# Mutating a minibinder against a RinA family regulator

The target was a phage transcriptional regulator of the RinA family from Eubacteriales, or possibly one domain of it.

Target sequence: MLTTEEITEMLMHHDELLEMYRMQINELTKEYDAENDLIEMTQLHSPQYGIVGKSSNQMNLDQVYQKVEKQRKEYQEAICSELQRVLELYNQVQQIHLCYLHLPQKQKSVLRELYINRKFYKEIERPGLSERTIHRLRKQGLETIKAWYESNRFDSTTAQKAK

Starting binder sequence: MSRSERRRALLRQLKAARRSLLRAIEVFRRASGDGEARRAAIREVGRKLNEQYAILRELKEFQEQ

The predicted pose of the binder on its target:
């Protein structure tokens, strides 16, 4: 369950977080491809060692080959686990922003000024928009974002598990 | 096309691209044991991510004008 504080942090740091996660995802994808290519190269060379026949040194080479292959496959699984974790974070930040973009204009404008433009209340106040009204619109906007996030209004792979 | 219509079109595109990315992520999560299937799924996730991110940047630049 997402807190109001977590929602405001994601709004404030949206561009930075998405770019950071995007870069991490791209880096992990490249790392997976490179590791997969190395495994394929190792497999293409392995038949040479299996044909030599039964000598004591043949057994040691097979064991080293199998250990190296196992270690590389374990590293691939670690890459995949990290990739899944970062994708979930990217998805969460983007889902919160999508909720924000669909807010009624008054609520959206208040949240934009406070968290995206990082203005103080005095910088936002004007005739017809008192500090009290700003507080109410902020609260309504954040509560709506939270409700829409928890109900998976814009499709999320994680929201259905939370319920 | 008016600015208002273009903004709404970009937002619709962003929602559609998000759904495509989520489907690609689910395919990736379910891929197991088979290096080719998993490799293809990871590449598809990357493609969908880049498509969605491009729409997001376009929407941001449009709003800044």
């Amino acid at each position: 369950m997402l807190t109001t504080e977590e929602i405001t942090e994601m709004l404030m740091h949206h561009d930075e977080l998405l770019e950071m996660y995007r870069m991490q995802i791209n880096e992990l994808t490249k790392e997976y491809d490179a590791e997969n290519d190395l495994i394929e190269m190792t497999q293409l060379h392995s038949p040479q060692y299996g044909i030599v026949g039964k000598s004591s040194n043949q057994m040691n080479l097979d064991q080293v080959y199998q250990k190296v292959e196992k270690q590389r496959k374990e590293y691939q699984e670690a890459i995949c686990s990290e990739l899944q974790r970062v994708l979930e974070l990217y998805n969460q930040v983007q889902q919160i922003h999508l909720c924000y973009l669909h807010l009624p204009q008054k609520q959206k404008s208040v949240l934009r000024e406070l968290y995206i433009n990082r203005k103080f209340y005095k910088e936002i106040e004007r005739p017809g928009l008192s500090e009290r009204t700003i507080h109410r619109l902020r609260k309504q906007g954040l509560e709506t974002i939270k409700a829409w996030y928890e109900s998976n209004r814009f499709d999320s792979t994680t929201a259905q598990k939370a319920k | 096309m008016s600015r208002s219509e273009r903004r709404r079109a970009l937002l619709r595109q962003l929602k559609a691209a998000r759904r495509s990315l989520l489907r690609a992520i689910e395919v990736f999560r379910r891929a197991s044991g088979d290096g080719e299937a998993r490799r293809a799924a990871i590449r598809e996730v990357g493609r969908k991510l880049n498509e969605q991110y491009a729409i997001l940047r376009e929407l941001k630049e449009f709003q800044e004008q």

All structures and binding outcomes here were computed, and none was checked by experiment.

## Step 1: Phenylalanine 28 to tyrosine

In the binder's first helix, Phe28 packed against the target's Cys80, Leu83, Gln84 and Leu87. With tyrosine in place, predicted binding was far weaker than for the starting design. The added hydroxyl hydrogen-bonded to the Cys80 backbone, but the ring left Gln84 and Leu87, probably a poor trade in this largely nonpolar patch. The starting design remained the baseline, the best design so far and the parent of the next mutation.

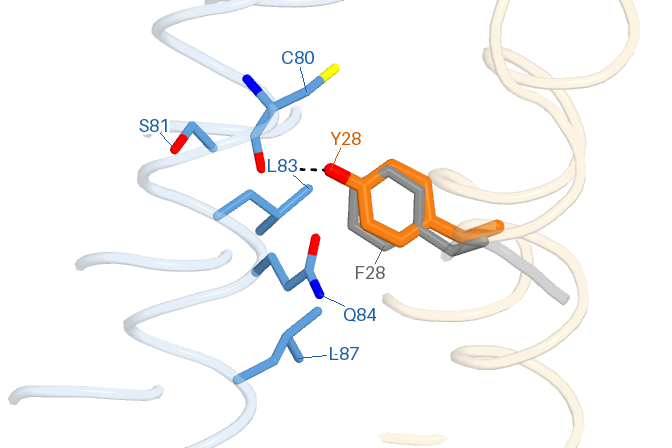
Phenylalanine 28 to tyrosine near target Cys80, Leu83, Gln84 and Leu87, with the old side chain gray, the new one orange and target residues blue. In every panel, a dashed line is a polar contact in that particular model; the discussion ignores those that don't recur across predictions.

## Step 2: Arginine 18 to tyrosine

Arg18, also in the first helix, hydrogen-bonded to the target's Gln94 and Asn91 backbone and lay against Gln95. Judged against the baseline, tyrosine greatly diminished predicted binding. It touched target Gln94, Leu98 and Phe154 and hydrogen-bonded to Gln95, but this apparently could not replace arginine's hydrogen bonds.

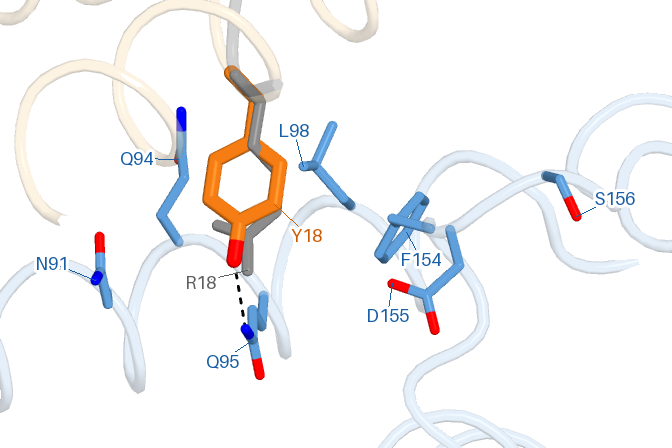
Arginine 18 to tyrosine, with target Asn91, Gln94, Gln95, Leu98 and Phe154.

## Step 3: Arginine 29 to phenylalanine

The binder's Arg29 only grazed target Gln84. Computed affinity after the mutation turned out much lower. The new ring settled against Gln84, while its binder neighbor Phe28 lost both that residue and target Leu87. One ring seems to have gained its contact at the other's expense.

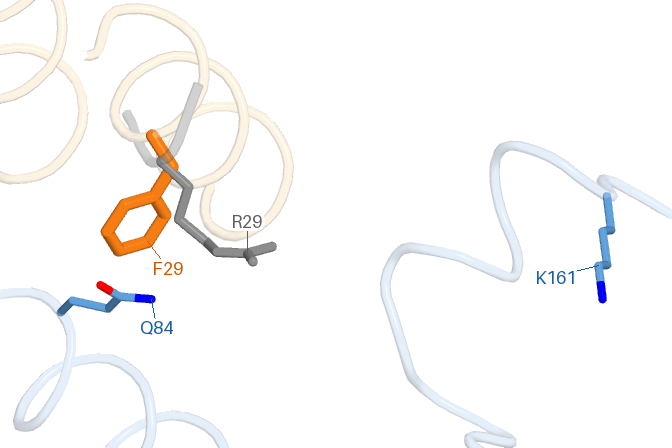
Arginine 29 to phenylalanine, with target Gln84 and Lys161.

## Step 4: Leucine 49 to tyrosine

Leu49, in the binder's second helix, nestled against target Arg22, Ile25 and Tyr90. Following the mutation, modelled binding was sharply reduced. Tyrosine kept those partners, added target Tyr21 and hydrogen-bonded to the backbones of target Leu18 and Arg22. However, binder Arg18 and Gln52 both lost their hydrogen bonds to target Gln94, suggesting that the bulkier ring disturbed the surrounding fit.

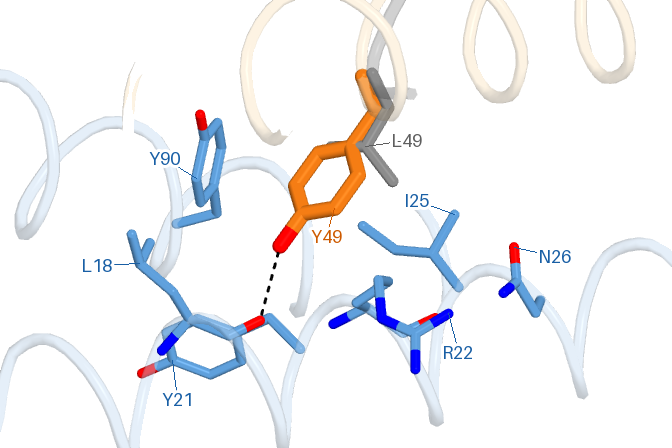
Leucine 49 to tyrosine, with target Leu18, Tyr21, Arg22, Ile25 and Tyr90.

## Step 5: Leucine 49 to lysine

This mutation replaced the same leucine, seated on target Arg22, Ile25 and Tyr90. With lysine there, the model indicated, binding would be severely compromised. No reliable binding arrangement emerged. A positive charge probably suited neither the nonpolar surface nor the nearby Arg22.

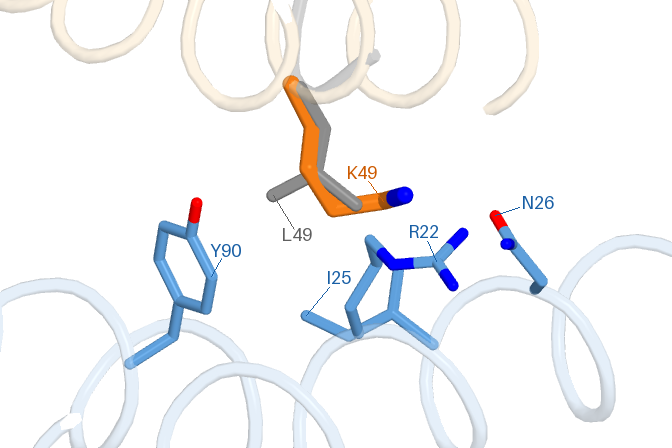
Leucine 49 to lysine, overlaid on the baseline's pose, with target Arg22, Ile25 and Tyr90.

## Step 6: Tyrosine 53 to glutamine

One turn further along the binder, Tyr53 rested on target Leu18 and Arg22 and hydrogen-bonded to Glu19. The outcome of the mutation was a steep decline in predicted binding. Glutamine kept Arg22 and bonded to target Tyr90, but the binder shifted. Despite some new contacts, its Leu11, Lys15 and Arg18 lost their holds on target Leu101, His102 and Asn91, respectively. The ring may have helped to fix the binder's position.

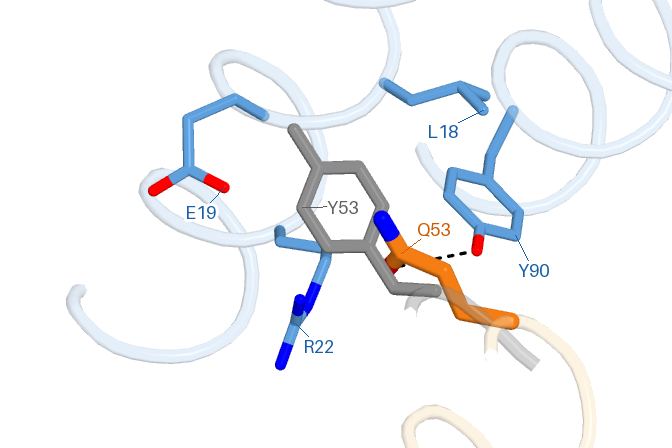
Tyrosine 53 to glutamine, with target Leu18, Glu19, Arg22 and Tyr90.

## Step 7: Arginine 39 to alanine

Early in the binder's second helix, Arg39 lay against target Tyr32 and Asn36 and formed salt bridges with Asp33, Asp37 and Glu40. With alanine in place, predicted binding was stronger, and this design became the baseline.

Alanine merely brushed Tyr32, Asp33 and Asn36, while binder Asn50 gained a hydrogen bond to target Asn26. Exposed salt bridges often contribute little, because water competes for the charges, and a small residue may have let the helix seat better.

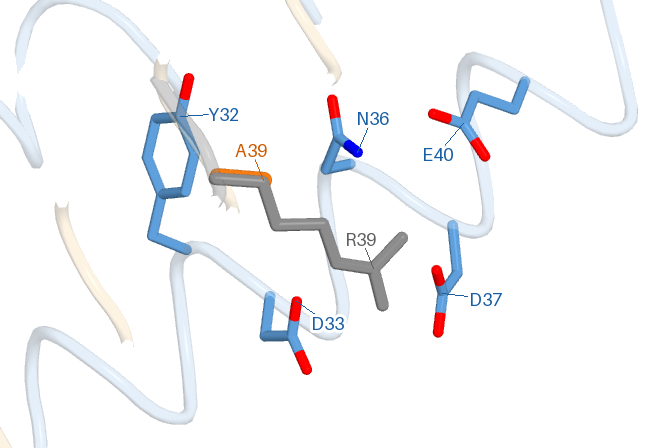
Arginine 39 to alanine, with target Tyr32, Asp33, Asn36, Asp37 and Glu40.

## Step 8: Leucine 11 to arginine

In the binder's first helix, Leu11 packed against target Leu101 and His102. Compared with the new baseline, arginine diminished predicted binding. It found no lasting partner, and binder Lys15 lost target Leu98 and His102. Leucine's nonpolar contact probably steadied this end of the helix.

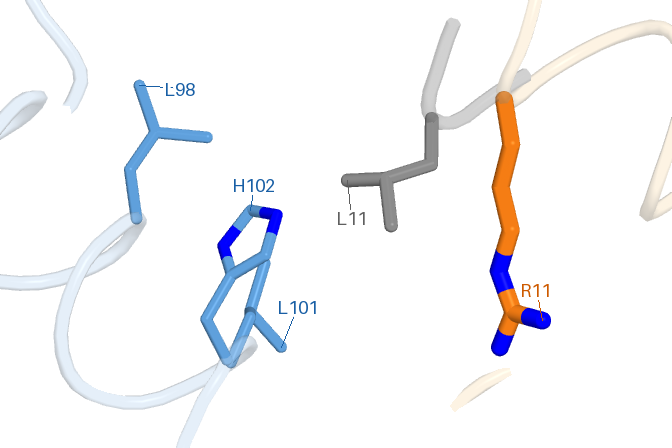
Leucine 11 to arginine, with target Leu98, Leu101 and His102.

## Step 9: Tyrosine 53 to tryptophan

The binder's Tyr53 now covered target Leu18, Glu19 and Arg22, still hydrogen-bonding to Glu19. Computed affinity with tryptophan turned out essentially unchanged, and tyrosine stayed. Tryptophan covered the same residues without that bond, and binder Lys15 lost its hydrogen bond to target His102. Together with step 6, this suggested that a broad aromatic surface mattered more than the hydroxyl.

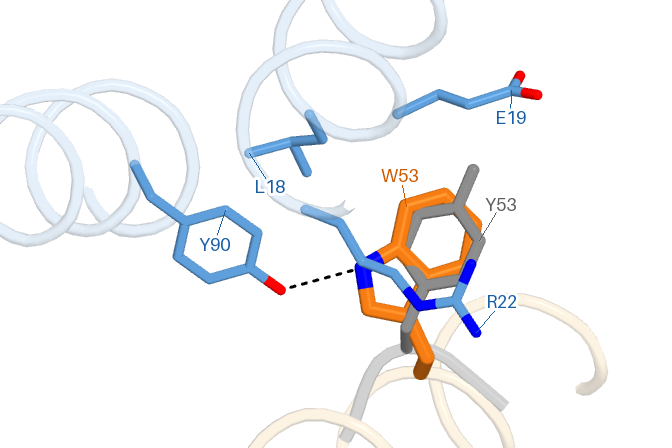
Tyrosine 53 to tryptophan, with target Leu18, Glu19 and Arg22.

## Step 10: Alanine 39 to isoleucine

The binder's Ala39 made only glancing contact with target Tyr32, Asp33 and Asn36. Following the mutation, modelled binding was greatly reduced. Isoleucine packed against Tyr32 and Asn36, and binder Glu36 no longer sat near the like-charged target Glu40. Neither change explained the loss, although a preference for small size would fit all three residues tried here.

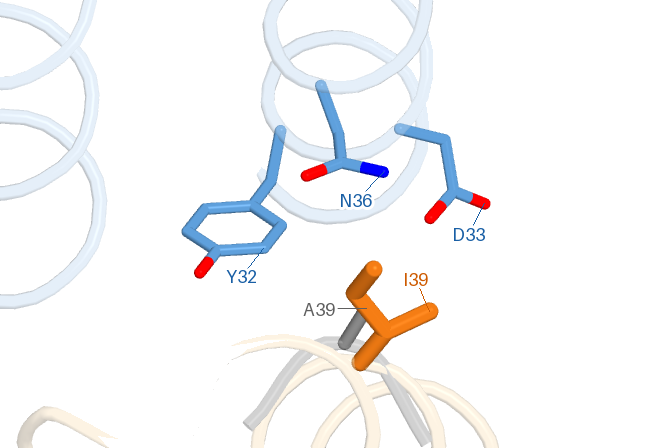
Alanine 39 to isoleucine, with target Tyr32, Asp33 and Asn36.

## Step 11: Asparagine 50 to aspartate

Asn50, in the binder's second helix, hydrogen-bonded to target Asn26. With aspartate there, the model indicated, binding would be compromised. Aspartate exchanged that bond for a salt bridge with target Arg22, and binder Arg19 met target Ser156. The neutral amide's bond was apparently worth more than the charge pair.

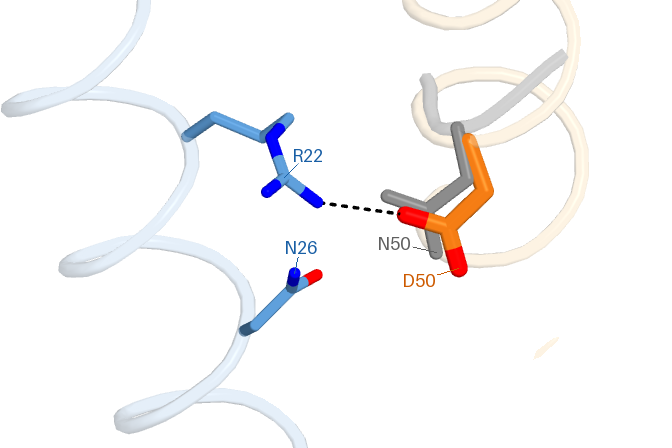
Asparagine 50 to aspartate, with target Arg22 and Asn26.

## Step 12: Arginine 43 to alanine

The binder's Arg43 leaned on target Asp33 and formed a salt bridge with it. The outcome of the mutation was a decline in predicted binding. Alanine made no consistent contact. Unlike the salt bridges removed in step 7, this one seemed useful, perhaps because Asp33 had already lost Arg39 as a partner.

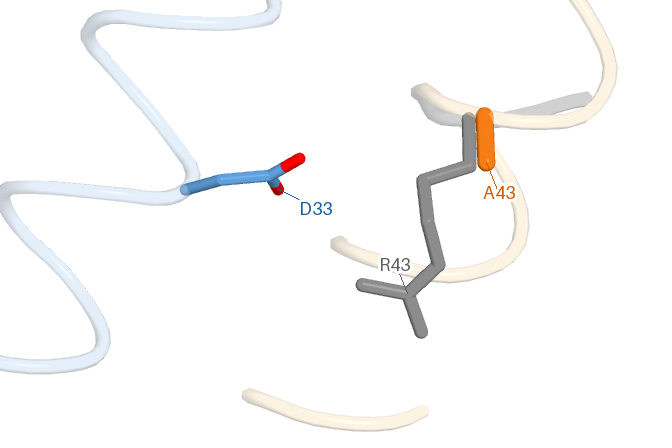
Arginine 43 to alanine, with target Asp33.

## Step 13: Arginine 38 to glutamate

Near the start of the binder's second helix, Arg38 lay against target Tyr32 and Cys80 and paired with Glu77. With glutamate in place, predicted binding was far weaker. The complex could not be modelled with confidence. Reversing the charge probably turned attraction to Glu77 into repulsion.

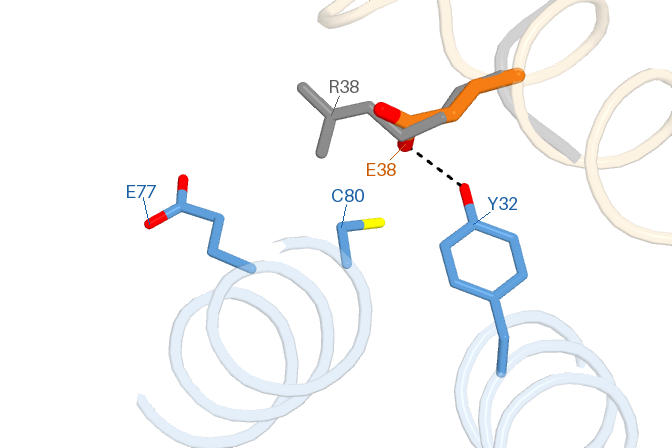
Arginine 38 to glutamate, with target Tyr32, Glu77 and Cys80.

## Step 14: Asparagine 50 to glutamine

This mutation lengthened the binder side chain that hydrogen-bonded to target Asn26. Judged against the baseline, it diminished predicted binding. Glutamine missed Asn26 and only skimmed target Arg22, while binder Tyr53 lost its packing against target Leu18 and Glu19. With step 11, this implied that the site needed both asparagine's amide and its length.

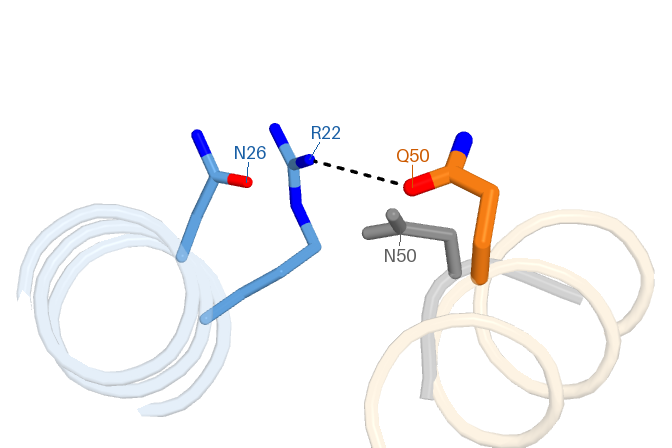
Asparagine 50 to glutamine, with target Arg22 and Asn26.

## Step 15: Arginine 18 to glutamate

Besides its contacts with target Asn91, Gln94 and Gln95, the binder's Arg18 now formed a salt bridge with Asp155, in a target loop. Computed affinity after the mutation turned out much lower. No dependable pose was found. Glutamate cannot donate arginine's hydrogen bonds and would probably repel Asp155.

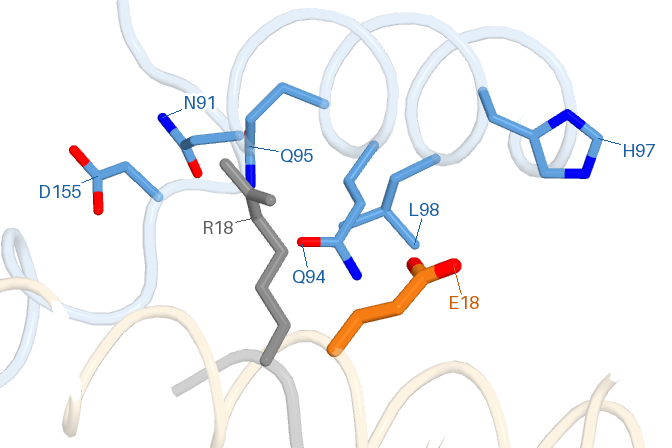
Arginine 18 to glutamate, with target Asn91, Gln94, Gln95 and Asp155.

## Step 16: Arginine 38 to tyrosine

The binder's Arg38 still touched target Tyr32 and Cys80 and paired with Glu77. Following the mutation, modelled binding was sharply reduced. The binder's placement was again uncertain. Since tyrosine is neutral, losing the positive charge may have been damaging even without repulsion.

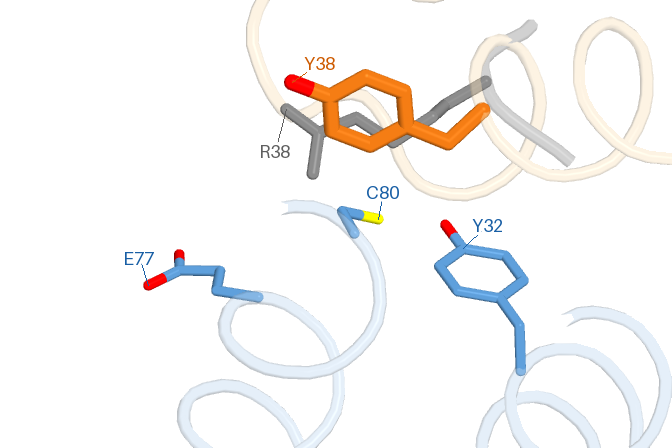
Arginine 38 to tyrosine, with target Tyr32, Glu77 and Cys80.

## Step 17: Glutamine 52 to asparagine

In the binder's second helix, Gln52 hydrogen-bonded to target Tyr90 and Gln94 and packed against the latter. With asparagine there, the model indicated, binding would be improved, and this design became the baseline.

Asparagine kept both bonds and packed against Tyr90 instead. Binder Arg18 and Leu21 gained packing against target Asn91 and Tyr90, respectively, although binder Lys15 left target Leu98. The shorter amide may have allowed a snugger fit around Tyr90.

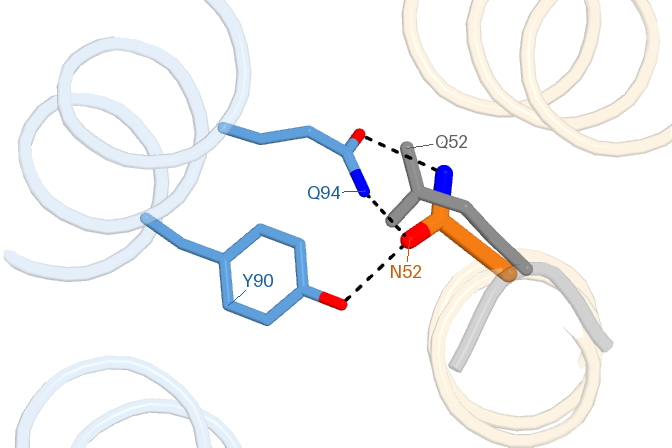
Glutamine 52 to asparagine, with target Tyr90 and Gln94.

## Step 18: Arginine 38 to glutamate

The mutation from step 13 was repeated on the new baseline, where Arg38 still met target Tyr32, Glu77 and Cys80. The outcome was a steep decline in predicted binding. This time a pose emerged, with glutamate touching Cys80 and hydrogen-bonding to Tyr32. The Glu77 salt bridge was gone, as was the one between binder Arg43 and target Asp33, which again pointed to a need for positive charge here.

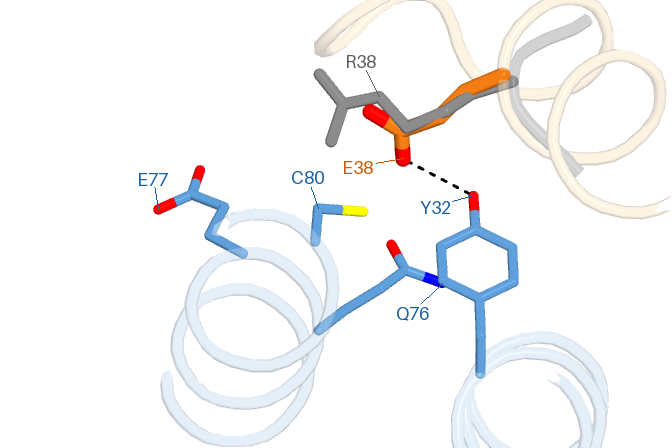
Arginine 38 to glutamate, with target Tyr32, Gln76, Glu77 and Cys80.

## Step 19: Lysine 15 to leucine

Lys15, in the binder's first helix, rested against target His102 and hydrogen-bonded to it. With leucine in place, predicted binding was about the same, and lysine stayed. Leucine packed against target Leu98, His102 and Phe154, so nonpolar contact plausibly made up for the lost bond.

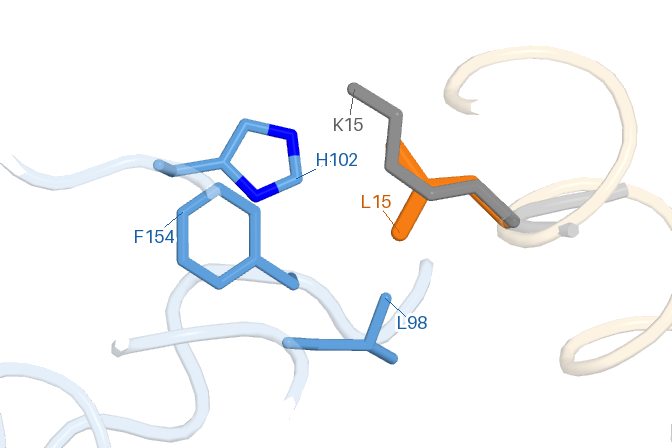
Lysine 15 to leucine, with target Leu98, His102 and Phe154.

## The best design

The best design came from step 17 and carried two mutations, arginine 39 to alanine and glutamine 52 to asparagine. Its interface was modelled with confidence, and its predicted binding exceeded that of the starting design.

Final binder sequence: MSRSERRRALLRQLKAARRSLLRAIEVFRRASGDGEARAAAIREVGRKLNENYAILRELKEFQEQ

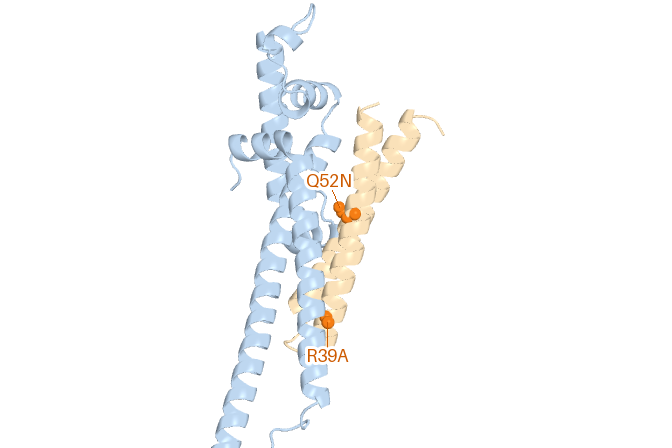
The final complex, with the target pale blue, the binder pale orange and the mutated side chains as orange spheres.

## What this target wants from a binder

The predictions favored well-fitted nonpolar residues on both binder helices: Leu11 against target Leu101, Phe28 against Leu83 and Leu87, Leu49 against Ile25 and Tyr90, and tyrosine or tryptophan at binder position 53 over target Leu18 and Arg22. Binder Leu14, Leu21, Ile25, Ile42 and Val45 added packing but were never varied.

They also favored binder arginines at 18, 38 and 43, facing target Asp155, Glu77 and Asp33, respectively, with Arg18 also bonding to Asn91 and Gln94. Asparagines at binder positions 50 and 52 suited target Asn26 and the Tyr90–Gln94 pair. Position 39 did best with alanine, while 15 accepted lysine or leucine.

The predictions argued against negative charge at binder positions 18, 38 and 50, positive charge at 11 and 49, tyrosine at 18, 28, 38 and 49, phenylalanine at 29 and isoleucine at 39. Extra contacts often accompanied weaker predicted binding, especially when a new side chain cost other binder residues theirs.